Mutating a minibinder against a metal-binding protein from Pseudomonadota

Target, a metal-binding protein from Pseudomonadota: MKLLTPLLLAASVLSASAAHAAVPKEGKLFKNPNCGCCDAYVDVLEKAGFEITVENVTDLDTVKKMAGVPEQLGGCHTLMIGDYVVEGLVPLDILNRLLTEQPDIRGVALPGMPVGAPGMPGPKARPFTIYVIEPGPTPSVYAME

Starting binder, 65 residues: QRRRSSAASRRHRKRLRLFLEGYELLKQYNKKPNPELEKKMEKKMKEDPEFKELFKEFYDPMISQ

Predicted complex (target, then binder):
Amino acid sequence: MKLLTPLLLAASVLSASAAHAAVPKEGKLFKNPNCGCCDAYVDVLEKAGFEITVENVTDLDTVKKMAGVPEQLGGCHTLMIGDYVVEGLVPLDILNRLLTEQPDIRGVALPGMPVGAPGMPGPKARPFTIYVIEPGPTPSVYAME
Amino acid sequence: QRRRSSAASRRHRKRLRLFLEGYELLKQYNKKPNPELEKKMEKKMKEDPEFKELFKEFYDPMISQ
Repeated sequence: MKLLTPLLLAASVLSASAAHAAVPKEGKLFKNPNCGCCDAYVDVLEKAGFEITVENVTDLDTVKKMAGVPEQLGGCHTLMIGDYVVEGLVPLDILNRLLTEQPDIRGVALPGMPVGAPGMPGPKARPFTIYVIEPGPTPSVYAME
Repeated sequence: QRRRSSAASRRHRKRLRLFLEGYELLKQYNKKPNPELEKKMEKKMKEDPEFKELFKEFYDPMISQ
């Protein structure tokens, strides 16, 4: 009649498991159907361990407006991950920093398709400026690399 | 270390979740329209003004003949 002791040992195992869940790895990426650099960027993310659901849309501009991306910050695709908007070909280390630190912002953007960005051909020729997604004509700089 | 959320940040995160939920419903409806998906969409629009604001221009079965 001494079967009550084993339950106390299970509680210590649970505390160790909770410490490892941190960075969101699942995202939804909206792109035009025939965007080659977008497809290459998805491959970069998946090789890094992200699970990306791709949504091919014909009205990507509407998706960007609904996500709150200002027109001047537009990239080739819009990624929604971890309650953030990630616009354009944002480098992996910047993406990981965003998802780890979880700052009080809408997201980040790398406008356009600069040479050497993830998913683009060619070597990187100059630093990328990654902006904070926010309203107004002069968004804050999130990072440069 | 996670940062404490502001009211604006909480509203933005809710907006993204509502967008993703409604986009999926709209995609299913456009693929296979049916009364049950219409009811679900209309219920979400009635229950949440922000959901309605996001989707009112893309879903209006009462205008369809």

All structures and binding effects here were computed and should not be taken as experimental results.

Step 1. With S6Y and Y23R on the binder, predicted affinity fell below that of the starting design, which remained the parent. In the binder's first helix, Tyr23 had packed against target Phe30, Glu55 and Val57, while loop residue Ser6 only grazed target Asp104. The variant could not be placed reliably. Losing the aromatic ring was a plausible cause, but so was the added bulk at position 6.

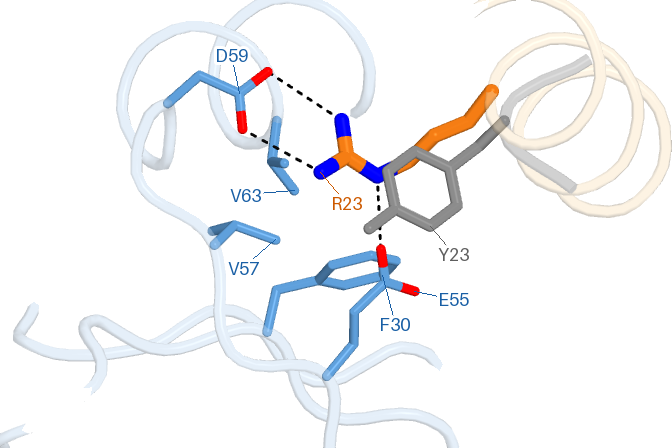
Y23R near target Phe30, Glu55 and Val57, with the old side chain gray, the new one orange and target residues blue. Throughout, dashed lines are the polar contacts of just the one model drawn; only those that persist from model to model count as bonds in the text.

Step 2. R4G and H12W tightened the binder's modelled hold, and both were carried forward. His12, in helix 1, had packed against target Arg106 and hydrogen-bonded to its backbone. Trp12 kept only the packing, where its broader ring may have suited the arginine. Loop position 4 had no lasting contact before or after, though its contribution could not be separated out.

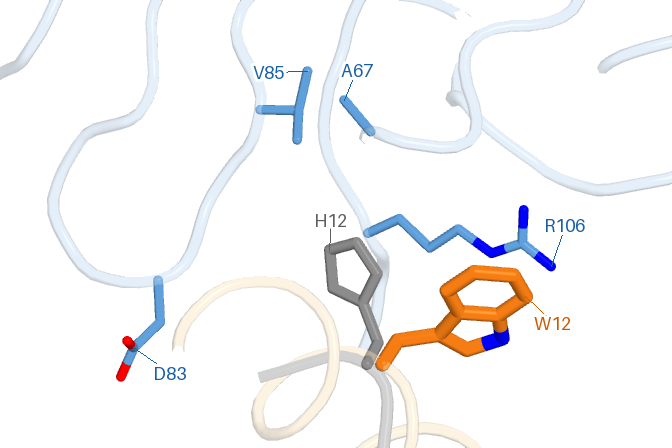
H12W with target Ala67, Asp83, Val85 and Arg106.

Step 3. R13E with L54I left the binder binding far less tightly in the prediction, and both were dropped. Arg13 in helix 1 had rested against target Asp83, and Leu54 in helix 3 against target Met66. No dependable complex emerged. A glutamate beside Asp83 would be expected to repel it, although the isoleucine may also have hurt.

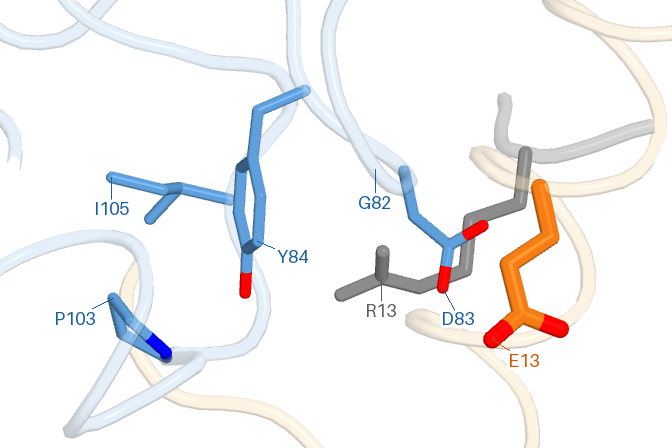
R13E with target Asp83, Tyr84 and Ile105.

Step 4. Introduced into the parent, F19L and F58M produced essentially no change in computed binding and were not kept. In helix 1, Leu19 held on to target Met66 and Met80 but traded Phe30 for Ala67. In helix 3, Met58 kept target Met66 and lost Thr62. Binder Glu57 also reached that methionine as binder Phe55 left it. Apparently other nonpolar side chains could cover this patch.

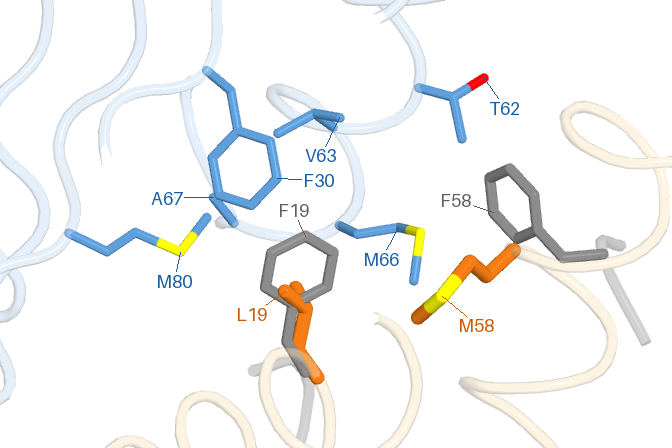
F19L and F58M among target Phe30, Thr62, Met66, Ala67 and Met80.

Step 5. S9N and W12R were predicted to be highly detrimental, so the parent stood. Binder Ser9 had hydrogen-bonded to target Asp104, and Trp12 had lain against target Arg106. The variant's position on the target was uncertain. Arginine facing arginine could have been repulsive, or the longer asparagine could have spoiled the serine's bond.

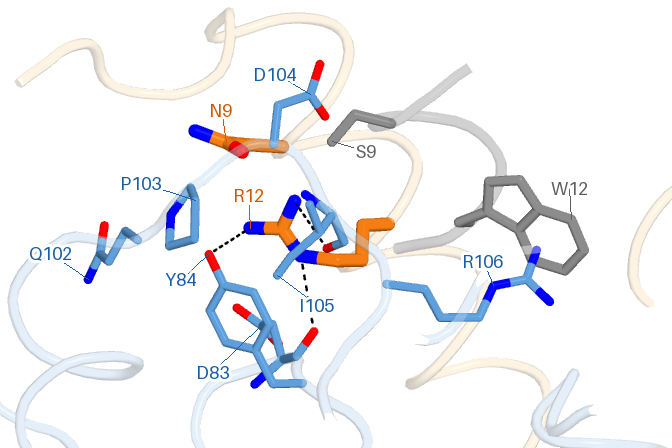
S9N and W12R near target Asp104 and Arg106.

Step 6. The variant carrying F55I and F58Y roughly matched the parent's predicted affinity and was set aside. In helix 3, Ile55 lost the contact that the phenylalanine had made with target Met66, while Tyr58 still packed on target Thr62 and Met66. Binder Arg13 gained a hydrogen bond to the backbone of target Ile105. The contact from position 55 looked dispensable.

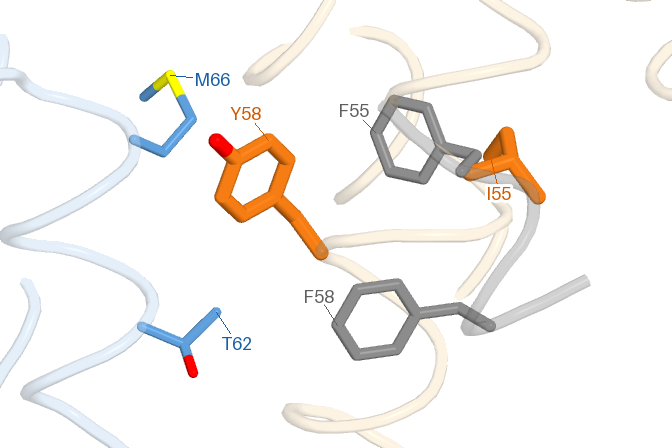
F55I and F58Y beside target Thr62 and Met66, with the old binder laid onto the new pose.

Step 7. With Y23F, the modelled hold was about the same, and the tyrosine stayed. Binder Phe23 preserved the packing on target Phe30, Glu55 and Val57 but could not make the tyrosine's hydrogen bond to Glu55. This single mutation suggested that the hydroxyl added little to what the ring provided.

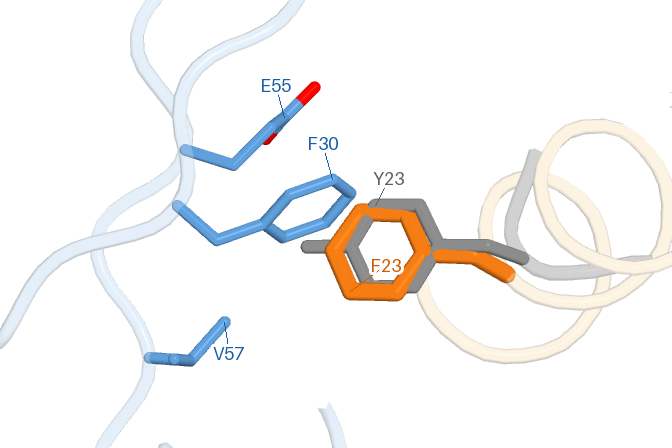
Y23F with target Phe30, Glu55 and Val57.

Step 8. S5N and E24D left the binder binding about as tightly in the model, and neither was retained. Glu24 in helix 1 had sat near the like charge of target Glu55, whereas the shorter Asp24 merely brushed target Lys28. Binder Lys27 also ceased to sit close to Lys28, and loop position 5 lost its faint touch on target Asp104. Easing those two repulsions brought no evident benefit.

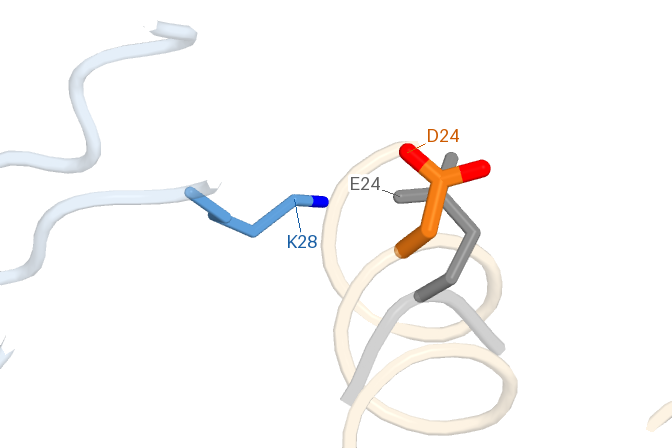
E24D next to target Lys28.

Step 9. E24Y and I63F produced a predicted gain in binding, making this the new parent. Binder Tyr24 packed on target Lys28 and Glu55 and hydrogen-bonded to Glu55, replacing a repulsion with favorable contacts. Binder Lys27 was no longer close to target Lys28, and binder Phe55 lost target Met66. The tyrosine offered the visible explanation, but an indirect effect from helix 3 position 63, which made no stable contact either way, remained possible.

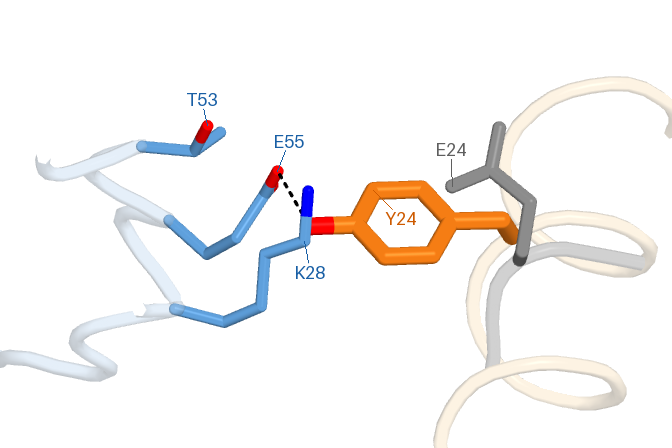
E24Y with target Lys28, Thr53 and Glu55.

Step 10. Applied to this binder, S5R and F19Y were predicted to be detrimental and were discarded. Binder Phe19 had packed among target Phe30, Val63, Met66 and Met80, but Tyr19 kept only the methionines. Position 5 just skimmed target Asp104 in both designs. Since leucine had been tolerated at 19, the likely trouble was a polar hydroxyl in a greasy site, though it was not tested alone.

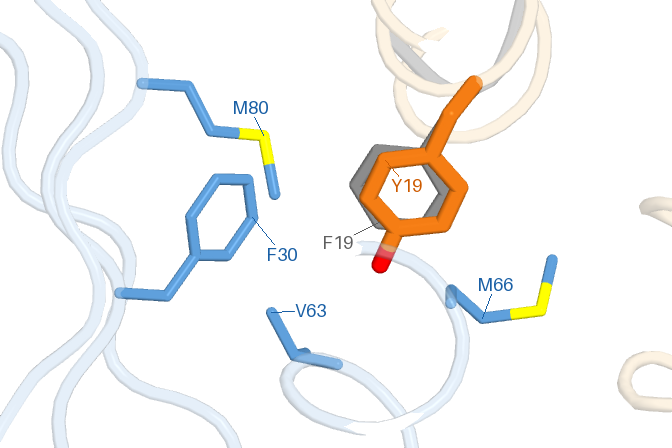
F19Y among target Phe30, Val63, Met66 and Met80.

Step 11. With S6Q and R17K on the binder, computed affinity decreased, and the parent was kept. In this parent, Ser6 hydrogen-bonded to target Asp104, while Gln6 only packed against it. In helix 1, Lys17 preserved the arginine's salt bridge to target Asp83, but binder Leu16 lost touch with that aspartate. Both larger replacements for Ser6 had now appeared in weaker pairs, hinting that a small donor fitted best.

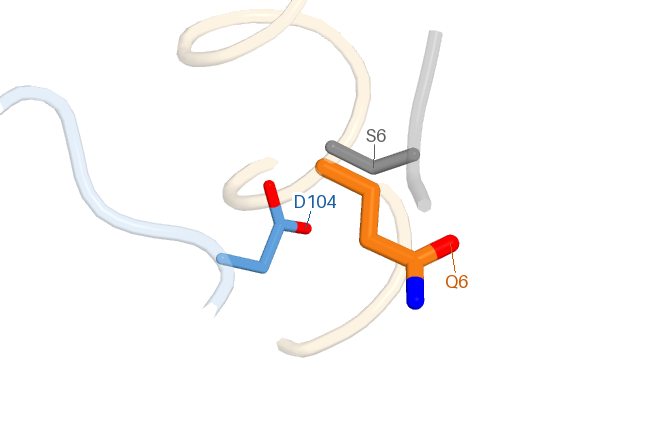
S6Q beside target Asp104.

Step 12. M62L tightened the predicted hold and was carried forward. In the binder's third helix, Met62 had touched only target Thr62, whereas Leu62 packed against target Asp59, Thr62 and Val63. The branched side chain seemed to fit that surface more fully. Elsewhere, binder Arg2 and Pro61 picked up target Gln102 and Thr62 respectively, while binder Leu16 and Phe19 lost target Tyr84 and Val63.

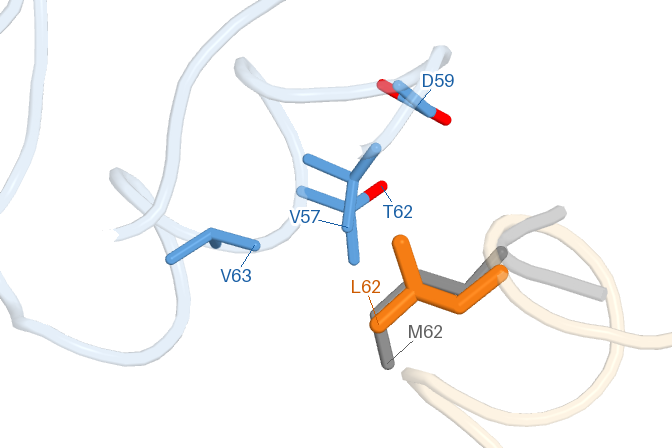
M62L with target Val57, Asp59, Thr62 and Val63.

Step 13. Y24D with M41I left modelled binding about as tight as before, so the pair was not adopted. Binder Asp24 exchanged the tyrosine's packing and hydrogen bond for a salt bridge to target Lys28, at the price of sitting near target Glu55. Position 41, in helix 2, had no regular contact. Binder Phe58 gained target Lys65, while contacts from binder Arg2, Arg15 and Pro61 lapsed. The gains and losses may have cancelled.

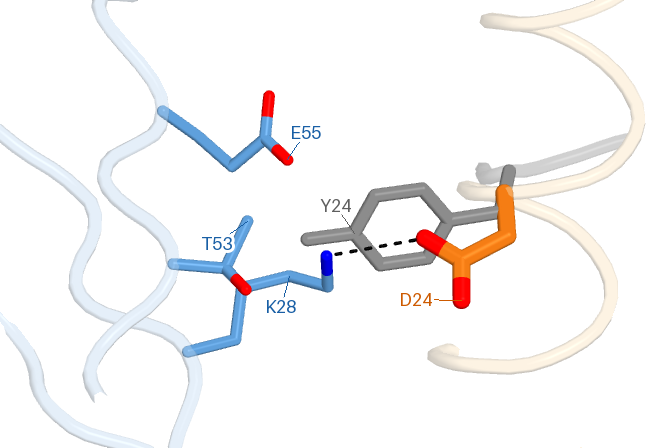
Y24D with target Lys28, Thr53 and Glu55.

Step 14. Introduced into the same parent, Y24D and Y59V produced a gain in computed binding, and both were kept. Asp24 again bridged to target Lys28 near Glu55, and helix 3 position 59 made no persistent contact as either residue. Binder Arg15, Leu16 and Phe58 gained packing on target Met66, Tyr84 and Lys65 respectively, while binder Arg2, Trp12 and Pro61 each gave up a contact. Comparison with step 13 pointed toward Y59V, perhaps through altered helix seating, but the contacts did not establish how.

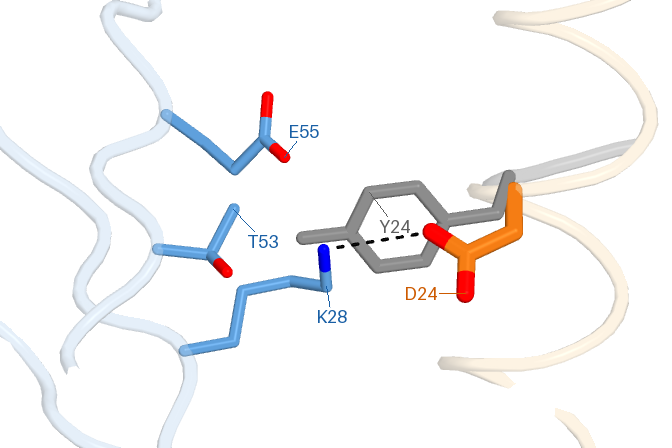
Y24D, here from the variant with Y59V, beside target Lys28, Thr53 and Glu55.

Step 15. L20V was predicted to be about neutral, and the leucine stayed. From helix 1, Leu20 had reached target Lys28, Phe30 and Met80, while the shorter valine reached only Lys28. The contacts did not explain why that lost packing cost so little.

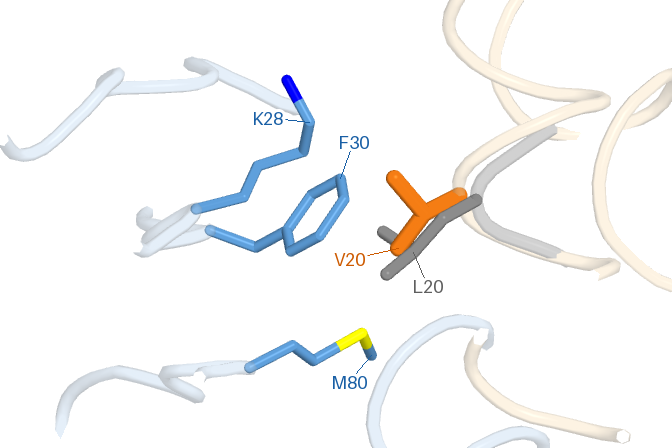
L20V with target Lys28, Phe30 and Met80.

Step 16. The S5N and K39E variant was level with the parent in predicted affinity and went no further. Neither Asn5 in the loop nor Glu39 in helix 2 engaged the target steadily. Binder Arg3 gained target Tyr84, and Trp12 lost target Gly68. The charge reversal was presumably tolerated because it lay outside the interface.

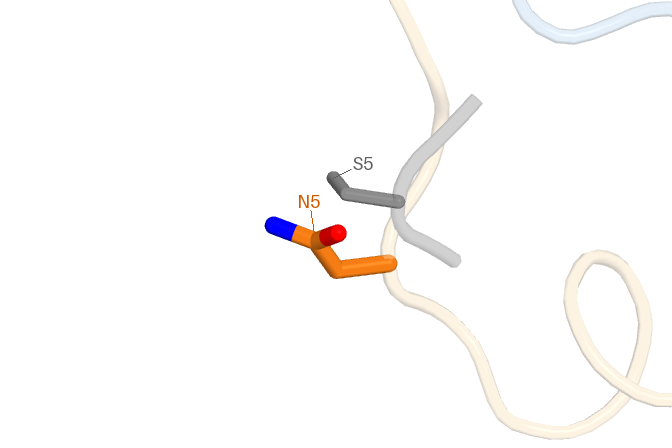
S5N, with no target residue close enough to be drawn.

Step 17. With L62K, the modelled hold loosened sharply, and the mutation was rejected. Binder Lys62 kept none of the leucine's packing on target Asp59, Thr62 and Val63, and formed no salt bridge with the aspartate. Binder Arg15 lost target Met66, and Phe58 lost target Lys65. New contacts from binder Phe19, Tyr23 and Leu54 did not compensate. Together with step 12, this suggested that the site needed compact nonpolar packing.

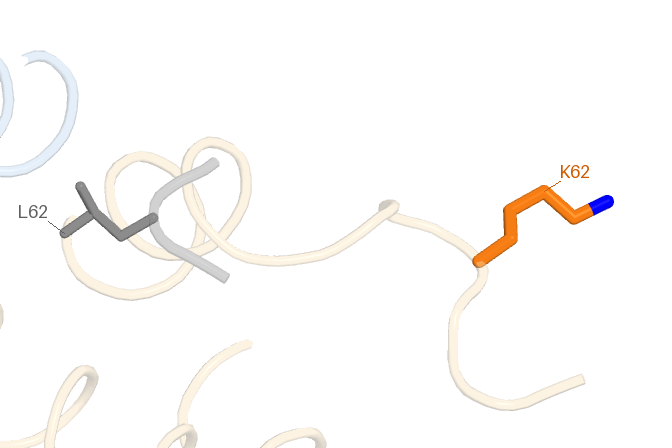
L62K with the old binder laid onto the new pose and no target residue near enough to be drawn.

Step 18. S5D and W12H left the binder binding about as tightly in the prediction, so the parent stayed. Binder His12 regained its hydrogen bond to the backbone of target Arg106 and still packed there, but lacked the tryptophan's reach to target Ala67 and Gly68. Binder Arg15 lost its packing on target Met66, and Asp5 scarcely met target Asp104. Either ring appeared workable, which cautioned against crediting step 2 to tryptophan alone.

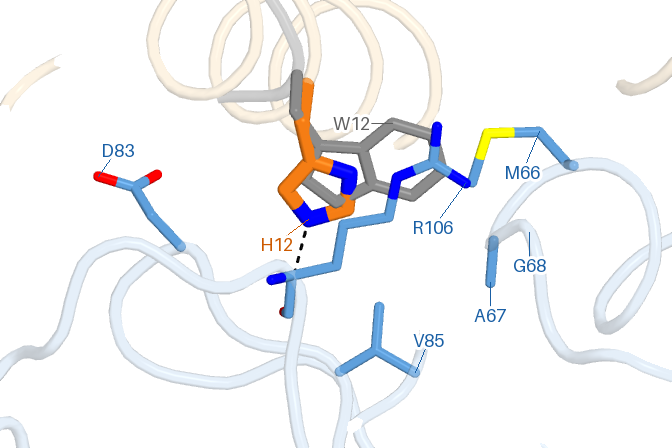
W12H with target Ala67, Gly68, Val85 and Arg106.

Step 19. S5N and K56D produced no appreciable change in computed binding and were not kept. Binder Asn5 again lost the serine's slight touch on target Asp104, and Trp12 lost target Gly68. Helix 3 position 56 had no sustained contact with either charge, which probably explained the tolerance.

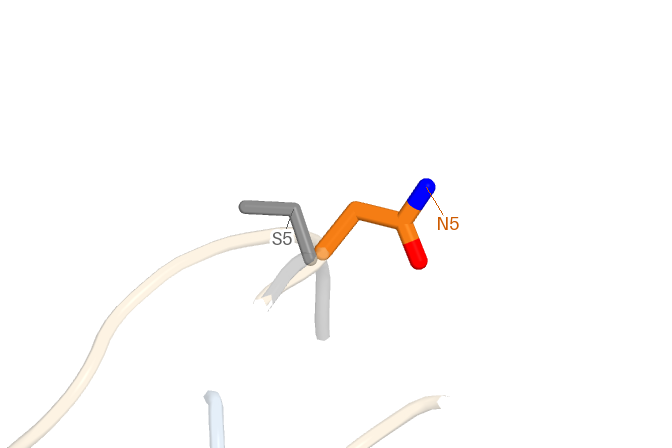
S5N, from the variant with K56D, with no target residue within drawing range.

The best design overall came from step 14. It differed from the start by R4G, H12W, E24D, Y59V, M62L and I63F, and was predicted to bind far better, with a confidently modelled interface.

Final binder: QRRGSSAASRRWRKRLRLFLEGYDLLKQYNKKPNPELEKKMEKKMKEDPEFKELFKEFVDPLFSQ

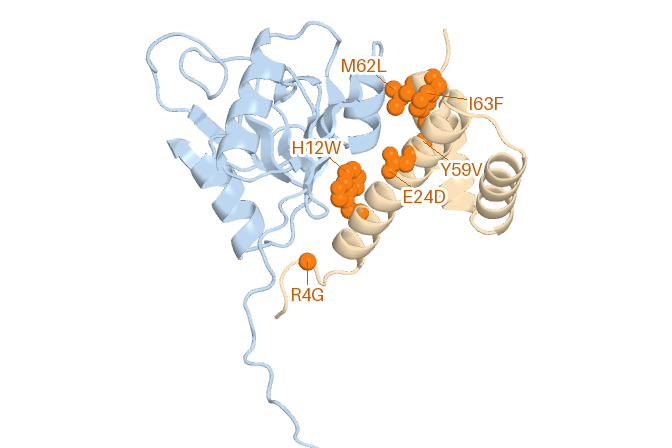
The whole final complex, with the target pale blue, the binder pale orange and side chains that differ from the start as orange spheres.

The predictions favored a nonpolar center carried by the binder's first and third helices. Binder Leu16, Phe19 and Leu20 covered the patch formed by target Phe30, Met66, Met80, Tyr84 and Val85, with leucine tolerated at 19 and valine at 20. An aromatic ring at 23 suited target Phe30 and Glu55, and phenylalanine, tyrosine or methionine at 58 suited target Met66. The clearest preference was for leucine at binder position 62, against target Thr62 and Val63.

Around that center, the favored designs had serines at 6 and 9 for target Asp104, tryptophan or histidine at 12 for target Arg106, arginines at 13 and 17 for target Asp83, and Lys27 for target Glu55. Binder Arg3 and Arg15 added hydrogen bonds to the target backbone. Position 24 accepted either a tyrosine or an aspartate paired with target Lys28.

The predictions argued most directly against lysine at binder position 62. Less certainly, since these came in pairs, they disfavored glutamate at 13, arginine at 12 or 23, tyrosine at 19, and larger replacements for the serines at 6 and 9.